Q: The target is a polymerase beta nucleotidyltransferase domain-containing protein: MCYTINEIKEKTVPIAREYGVKRMSLFGSYARGNANKESDVDIYIEKGKLKSLIRYYCFVSELEKALDCHVDVVTTGIEDKEFLDTIQSEGVLLYEEQGYGFRE

The starting nanobody, numbered sequentially like the target, is: QVQLQESGGGLVQAGGSLRLSCAASAASFIILGMGWYRQAPGKERAAAAAAVPGRPPIAADSVKGRFTISRDNAKNTVYLQMNSLKPEDTAVYYCAAHVRTRGLEDYWGQGTQVTVSS

Folding the sequences together gives this model.
Amino acid sequence: MCYTINEIKEKTVPIAREYGVKRMSLFGSYARGNANKESDVDIYIEKGKLKSLIRYYCFVSELEKALDCHVDVVTTGIEDKEFLDTIQSEGVLLYEEQGYGFRE
Amino acid sequence: QVQLQESGGGLVQAGGSLRLSCAASAASFIILGMGWYRQAPGKERAAAAAAVPGRPPIAADSVKGRFTISRDNAKNTVYLQMNSLKPEDTAVYYCAAHVRTRGLEDYWGQGTQVTVSS
């Protein structure tokens, strides 16, 4: 499946909101603009209320169901500075909790 | 109101096996996922395994290859097959369920003791 960023937003933001994710960004080939039909959707999250293992895997399952493809979800609070630099340089914000983002 | 009933805990020698089961009573609610957590003496509760419909069963790295979770959706029951048990697997094992009501809620069982002697 090869989606636009707006299609990814439309399909994934309601899920992130329901699960109480604090912040969700796209990275990888979709964020760089060079995704193909074989590309995974790579998503970085700041968990917010998404703290239990079961909830986490339900969240991933909902994303994969919505996008009908494999979704690689990475969460951090971790010390992987190289990865965080990647998010800073290429990440595309999809959702942020403050309630003002793209609810409308 | 989800009630989780755990069974199958006990004392076993190292290298042995146990099978835990957890039945959920949730007539009016959708159970989105179920899993097992464990709490060893003096430690915080940690995830062991999860079963979510539509995904392969998942196990924590510390038990991968030794513990297998399975789910009988018709009975709302999950099982944890624990093989090659080690003394460090000694813990209270808790069943948990992620449930859709008006929102998303988690429910916990009372726990079952697993003790692995050397």

All structures here, and all verdicts on whether binding rises, falls or holds, are computed rather than measured.

After G33A+I58V+H98Y, how well does this binder bind?

A: Probably less well than the starting design, which remains the reference until a variant beats it. The binder's H98, in CDR3, lies against target Y19, I54, R55 and C58, its CDR1 G33 grazes that patch, and its CDR2 I58 meets target Y57. The variant has no reliable pose, so blame cannot be assigned.

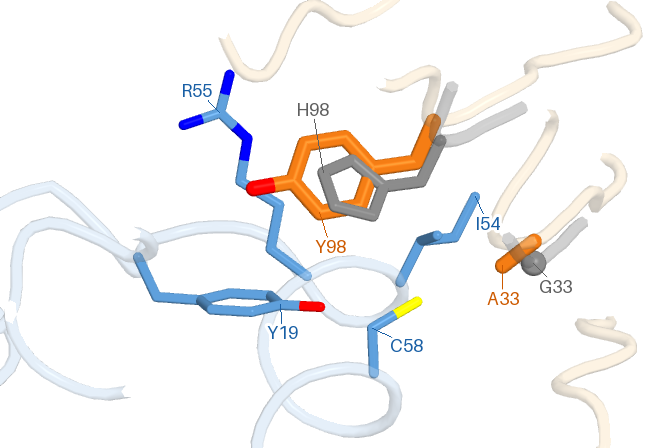
H98Y and G33A by target Y19, I54, R55 and C58, with old side chains gray, new ones orange and the target blue. Only one of the repeated predictions is pictured each time, with dashes for its possible hydrogen bonds; the text counts only contacts that most of the models share.

Q: Predict the consequence of L32F+P53I+A97D for target engagement.

A: Probably weaker engagement. These positions, one in each CDR, only brush the target, yet the pose becomes uncertain. An aspartate near the target's hydrophobic I54 could be costly, but the contacts don't settle it.

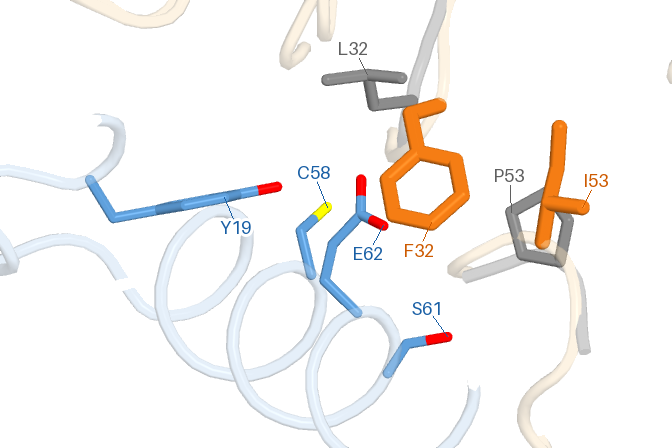
L32F and P53I near target Y19, C58 and S61.

Q: Does G33Q+M34L+G35L weaken binding?

A: Yes, greatly, by prediction. All three CDR1 positions skim target I54, and no convincing pose survives. Giving two glycines side chains may crowd the target helix.

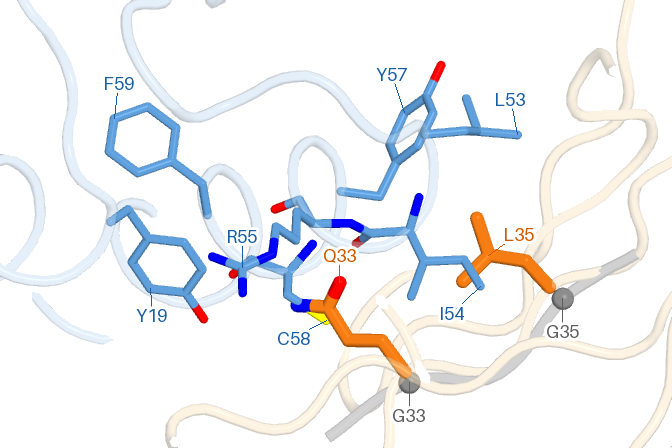
G33Q and G35L, laid onto the earlier pose, by target I54 and C58.

Q: Does M34E+H98A+T101G leave the target bound more firmly than the reference does?

A: Yes, more firmly in the prediction, and it becomes the reference. The binder's A98 keeps target I54 and R55 but releases Y19 and C58; its E34 and G101 contribute little directly. Binder V99, L104 and D106 gain contacts with target R55, K49 and S52 respectively, while contacts with target L53 disappear. The smaller side chains may let CDR3 resettle, though no mutation earns individual credit.

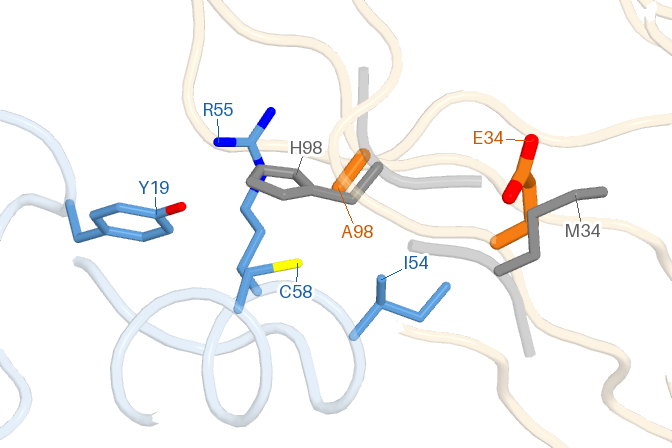
H98A and M34E near target Y19, I54, R55 and C58.

Q: Does L32F+G54L+G103I outperform the reference in binding?

A: No, it is predicted to underperform badly, with no dependable pose. Binder L32 rests on target Y19, and the two glycines, in CDR2 and CDR3, lie near target S61 and R55. Their loops may need glycine's flexibility.

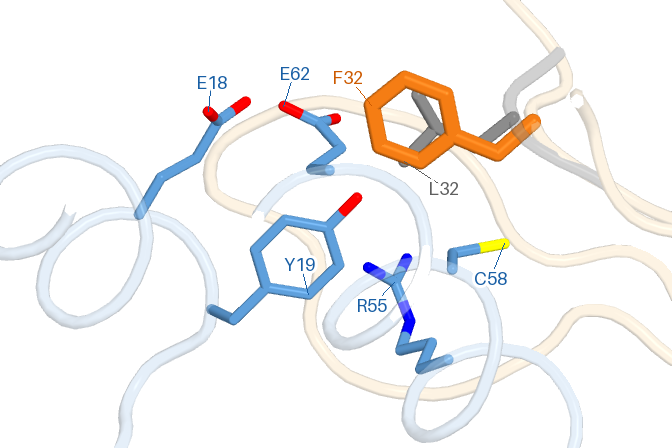
L32F beside target E18, Y19 and C58.

Q: Is A50M favourable for binding?

A: Yes, it is predicted to be favourable and is carried forward. In CDR2, the binder's alanine makes no lasting contact, whereas methionine reaches target L53, I54 and Y57. A longer nonpolar side chain apparently fills space against this hydrophobic patch.

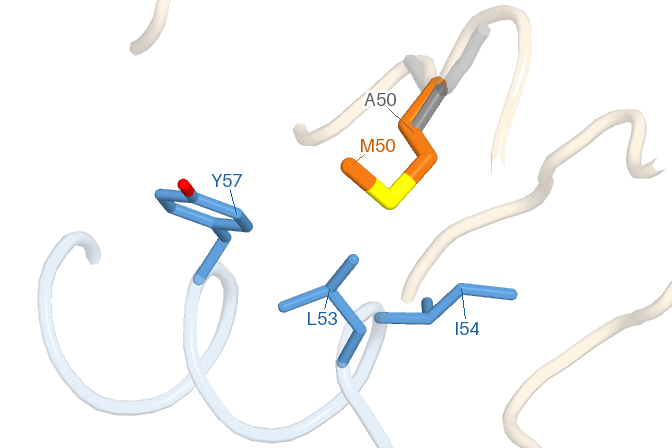
A50M against target L53, I54 and Y57.

Q: After A98P+R100L+G103A, how well does the binder bind?

A: Probably far less well. In the reference, binder A98 contacts target I54 and R55, binder R100 pairs with target E18 and E62, and the backbone of binder G103 hydrogen-bonds to target R55. Leucine cannot form those salt bridges and proline may distort CDR3; the variant cannot be placed reliably.

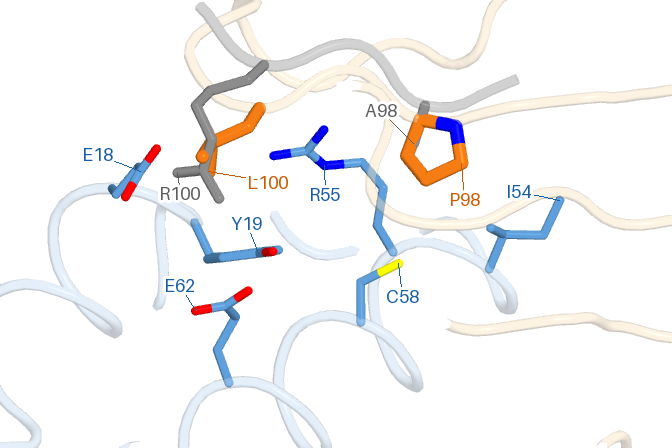
A98P and R100L near target E18, I54, R55 and E62.

Q: What should L32V+G33E+G103L do to engagement?

A: Probably weaken it greatly, with no clear pose remaining. Valine shortens the side chain resting on target Y19, glutamate brings charge near target I54, and leucine replaces the glycine bonded to target R55. Any could contribute.

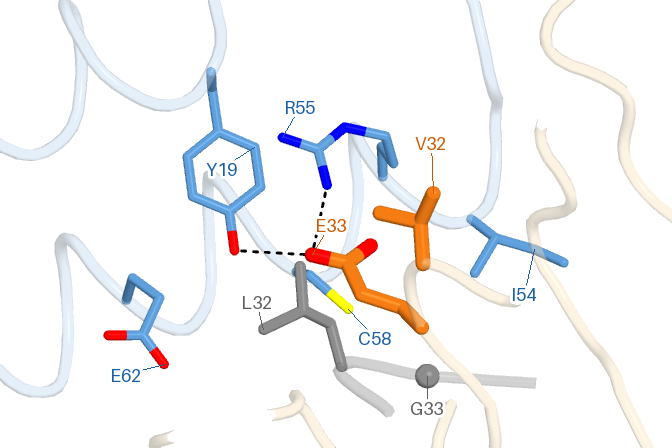
G33E and L32V near target Y19, I54 and C58.

Q: Does G33M+P53Y+G103F weaken binding?

A: Yes, sharply, in the model, and the pose is again unresolved. The backbones of binder P53 and G103 hydrogen-bond to target S61 and R55 in the reference. Methionine at binder position 33 fares no better than glutamate, hinting that space matters, though accompanying mutations cloud the comparison.

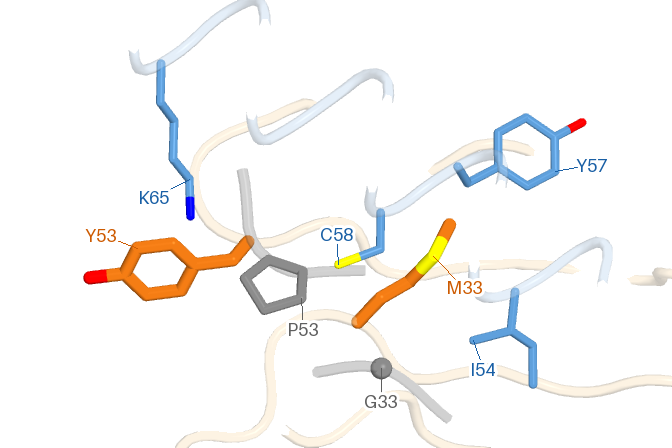
G33M and P53Y near target I54, Y57 and C58.

Q: Does V52A+P53R+V99I hold the target more firmly?

A: No, probably less firmly. Binder A52 still meets target Y57 and C58, and binder I99 keeps its backbone bond to target R55. But binder R53 loses the bond to target S61, and binder A98 leaves target I54, losses that a new backbone bond from binder P56 to target Y57 apparently cannot offset.

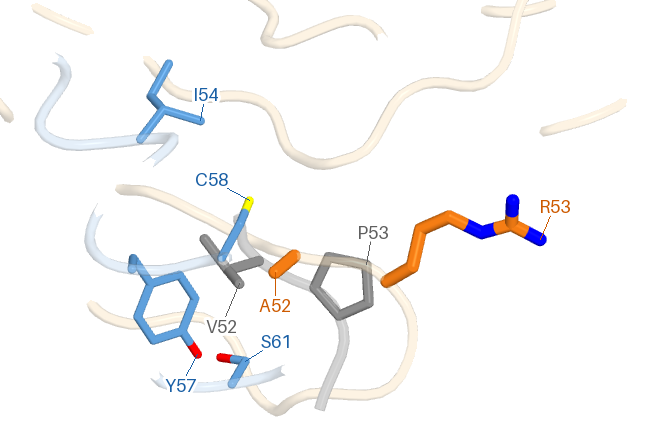
V52A and P53R by target Y57, C58 and S61.

Q: Does G35Y+V52L+R55I outperform the reference?

A: No, it is expected to fall far short, and no trustworthy pose emerges. The binder's own R55, in CDR2, lies along target Y57 and S61 and forms a salt bridge with E64. Isoleucine removes that charge, while the other mutations add bulk near target I54 and C58.

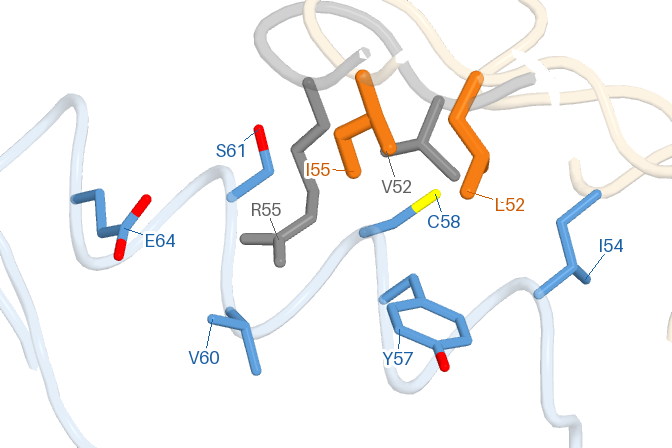
V52L and R55I near target Y57, C58, S61 and E64.

Q: Is E34L+M50L+I58M a favourable change?

A: Yes, favourable by prediction, and it becomes the reference. Binder L50 keeps target L53 and Y57 but drops I54, binder M58 still meets target Y57, and binder L34 remains marginal. The contacts don't explain the gain; position 34 usually points into a nanobody's core, which may prefer leucine to glutamate.

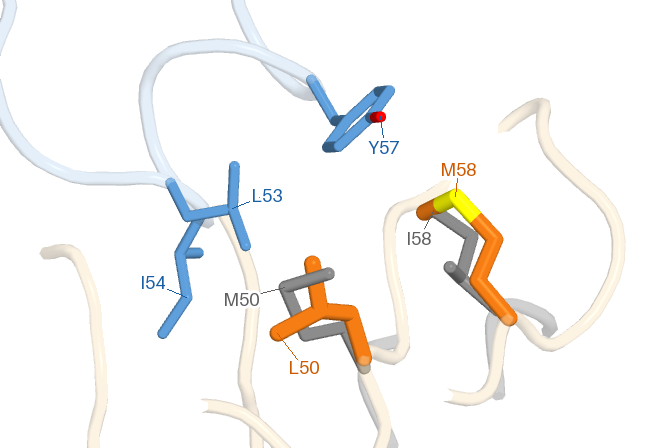
M50L and I58M by target L53, I54 and Y57.

Q: How well does the binder bind after G35R?

A: Probably much less well. Arginine presses on target I54, which glycine only grazes, but binder L32, Y37 and L50 lose target Y19, I54 and L53 respectively. The new side chain seems to wedge the surfaces apart.

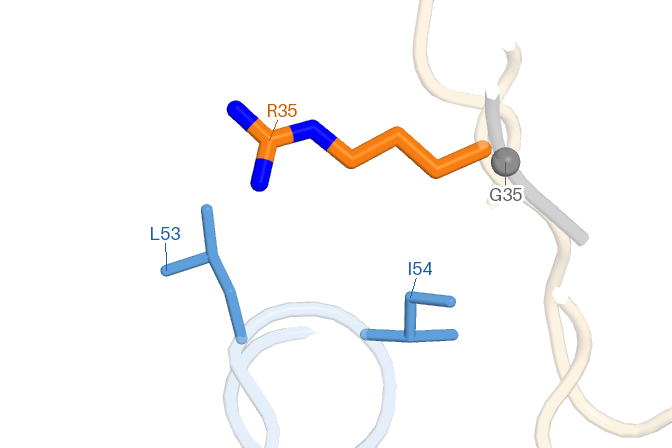
G35R beside target L53 and I54.

Q: Predict the effect of L32R+V99E+L104F on engagement.

A: Probably weaker engagement. Binder R32 forms salt bridges with target E18 and E62, but binder R100 loses both, so the pairings merely change hands. Binder F104 adds target G20, and binder E99 keeps its backbone bond while placing negative charge near an acidic region, a possible cost.

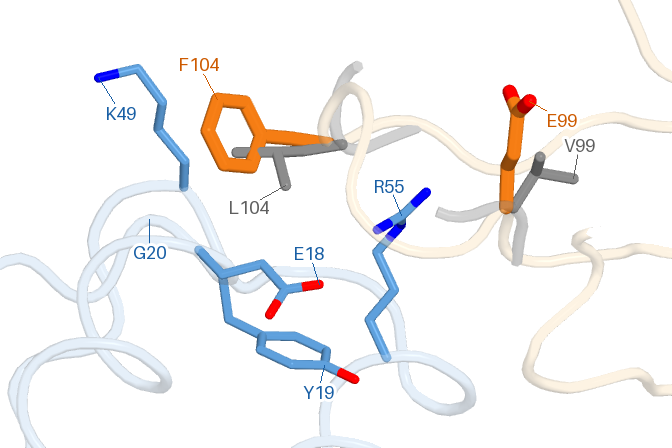
L104F and V99E near target E18, Y19, G20, K49 and R55.

Q: Does L50I+V52D+V99T weaken binding?

A: Yes, a large drop is predicted. Binder I50 adds target I54 and binder T99 keeps its backbone bond. However, binder D52 abandons target Y57 and C58 for a hydrogen bond to S61, which binder P53 loses. Trading nonpolar packing for a charged group is the likeliest cause.

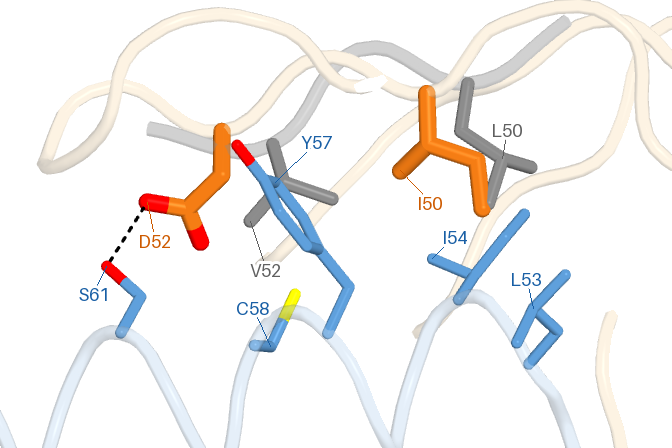
L50I and V52D by target I54, Y57, C58 and S61.

Q: Is the target held more firmly with G35L+G54A+A97Y?

A: No, far less firmly, as modelled. Binder A54 and Y97 remain peripheral, but binder L35 contacts target I54 as binder Y37 loses it. Binder L50 shifts from target L53 to I54, resembling the disruption seen with arginine at position 35.

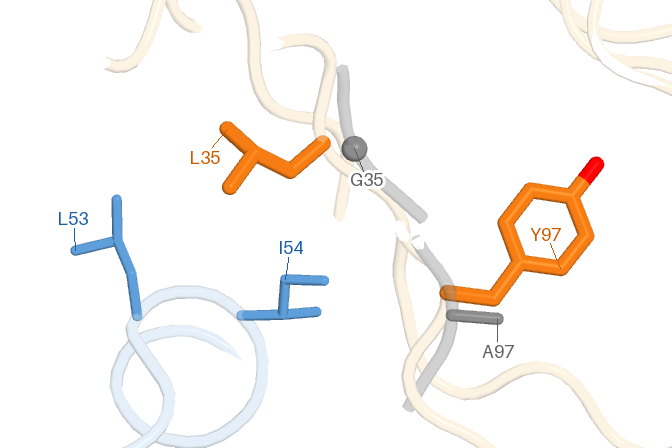
G35L and A97Y near target L53 and I54.

Q: Does G35T outperform the reference?

A: No, it is predicted to do far worse. Even threonine takes target I54 from binder Y37 and shifts binder L50 off target L53. Since small polar, hydrophobic and charged replacements all disturb these contacts, the position probably needs to leave room.

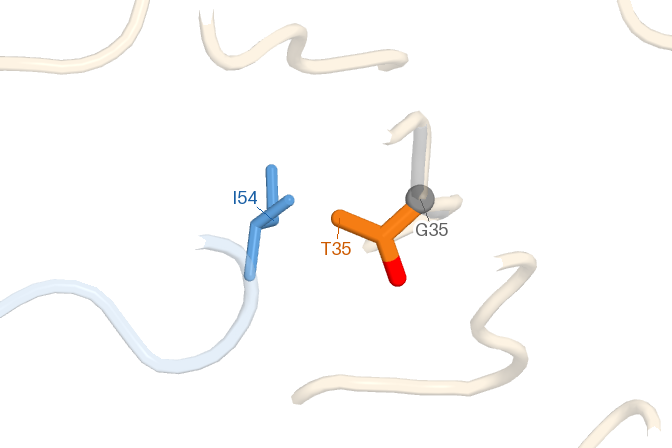
G35T beside target I54.

Q: Is R55S+R100S+G103D favourable for binding?

A: No, probably unfavourable. The serines give up salt bridges to target E64, E18 and E62, and binder D103 loses the backbone bond to target R55. Removing positive charge opposite these glutamates plausibly hurts.

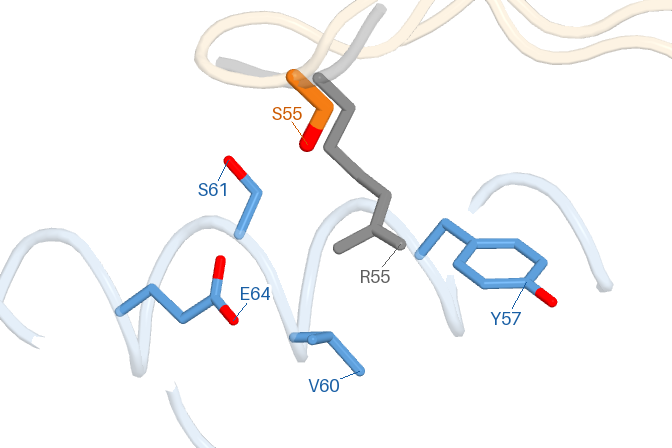
R55S near target Y57, S61 and E64.

Q: After P53Y+L104F+D106E, how well does the binder bind?

A: Probably less well. Binder Y53 retains the bond to target S61, and binder E106 keeps target S52 and R55 while adding I54. Binder F104 swaps target K49 for C58 and loses its backbone bond to target R55, as does binder V99. New framework contacts with target L53 and I54 apparently don't compensate.

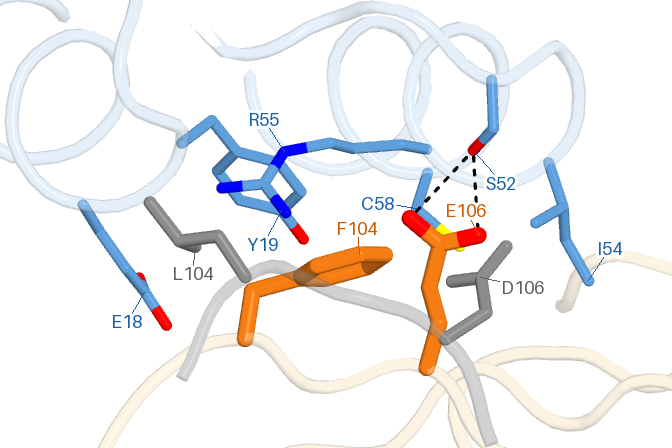
L104F and D106E near target Y19, S52, R55 and C58, with the old binder laid onto the new pose.

Q: Which design is best overall, and what does this target want?

A: The design from step 12, carrying M34L+A50L+I58M+H98A+T101G relative to the start, is predicted to bind far better, with moderate confidence in its interface: QVQLQESGGGLVQAGGSLRLSCAASAASFIILGLGWYRQAPGKERAAAALAVPGRPPMAADSVKGRFTISRDNAKNTVYLQMNSLKPEDTAVYYCAAAVRGRGLEDYWGQGTQVTVSS

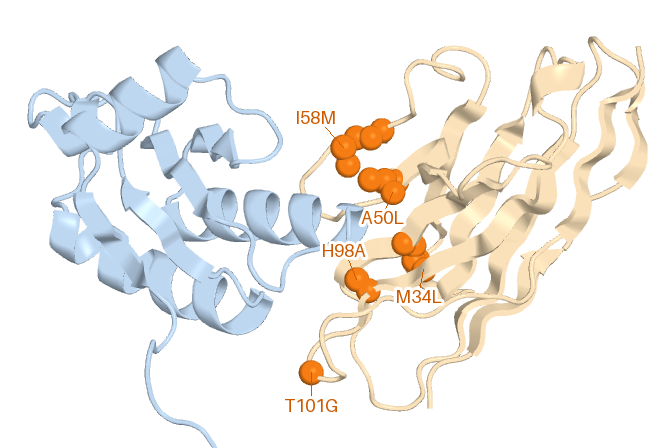
The final complex, with the target pale blue, the binder pale orange and changed side chains as orange spheres.

The predictions favour nonpolar cover for target L53, I54, Y57 and C58, supplied by binder Y37, L50, V52, M58 and a small A98, with binder L32 and L104 on target Y19. At binder position 50, a longer hydrophobic side chain is preferred to alanine.

Around that patch, they favour complementary charges: binder R55 opposite target E64, binder R100 opposite target E18 and E62, and binder D106 opposite target R55. Target R55 also bonds to the backbone of binder V99, G103 and L104, so the shape of CDR3 probably matters.

Above all, they disfavour replacing binder G35. Replacing binder G33 or G103, putting charge at binder position 52 and removing the two arginines also look risky, although that evidence comes only from combined mutations.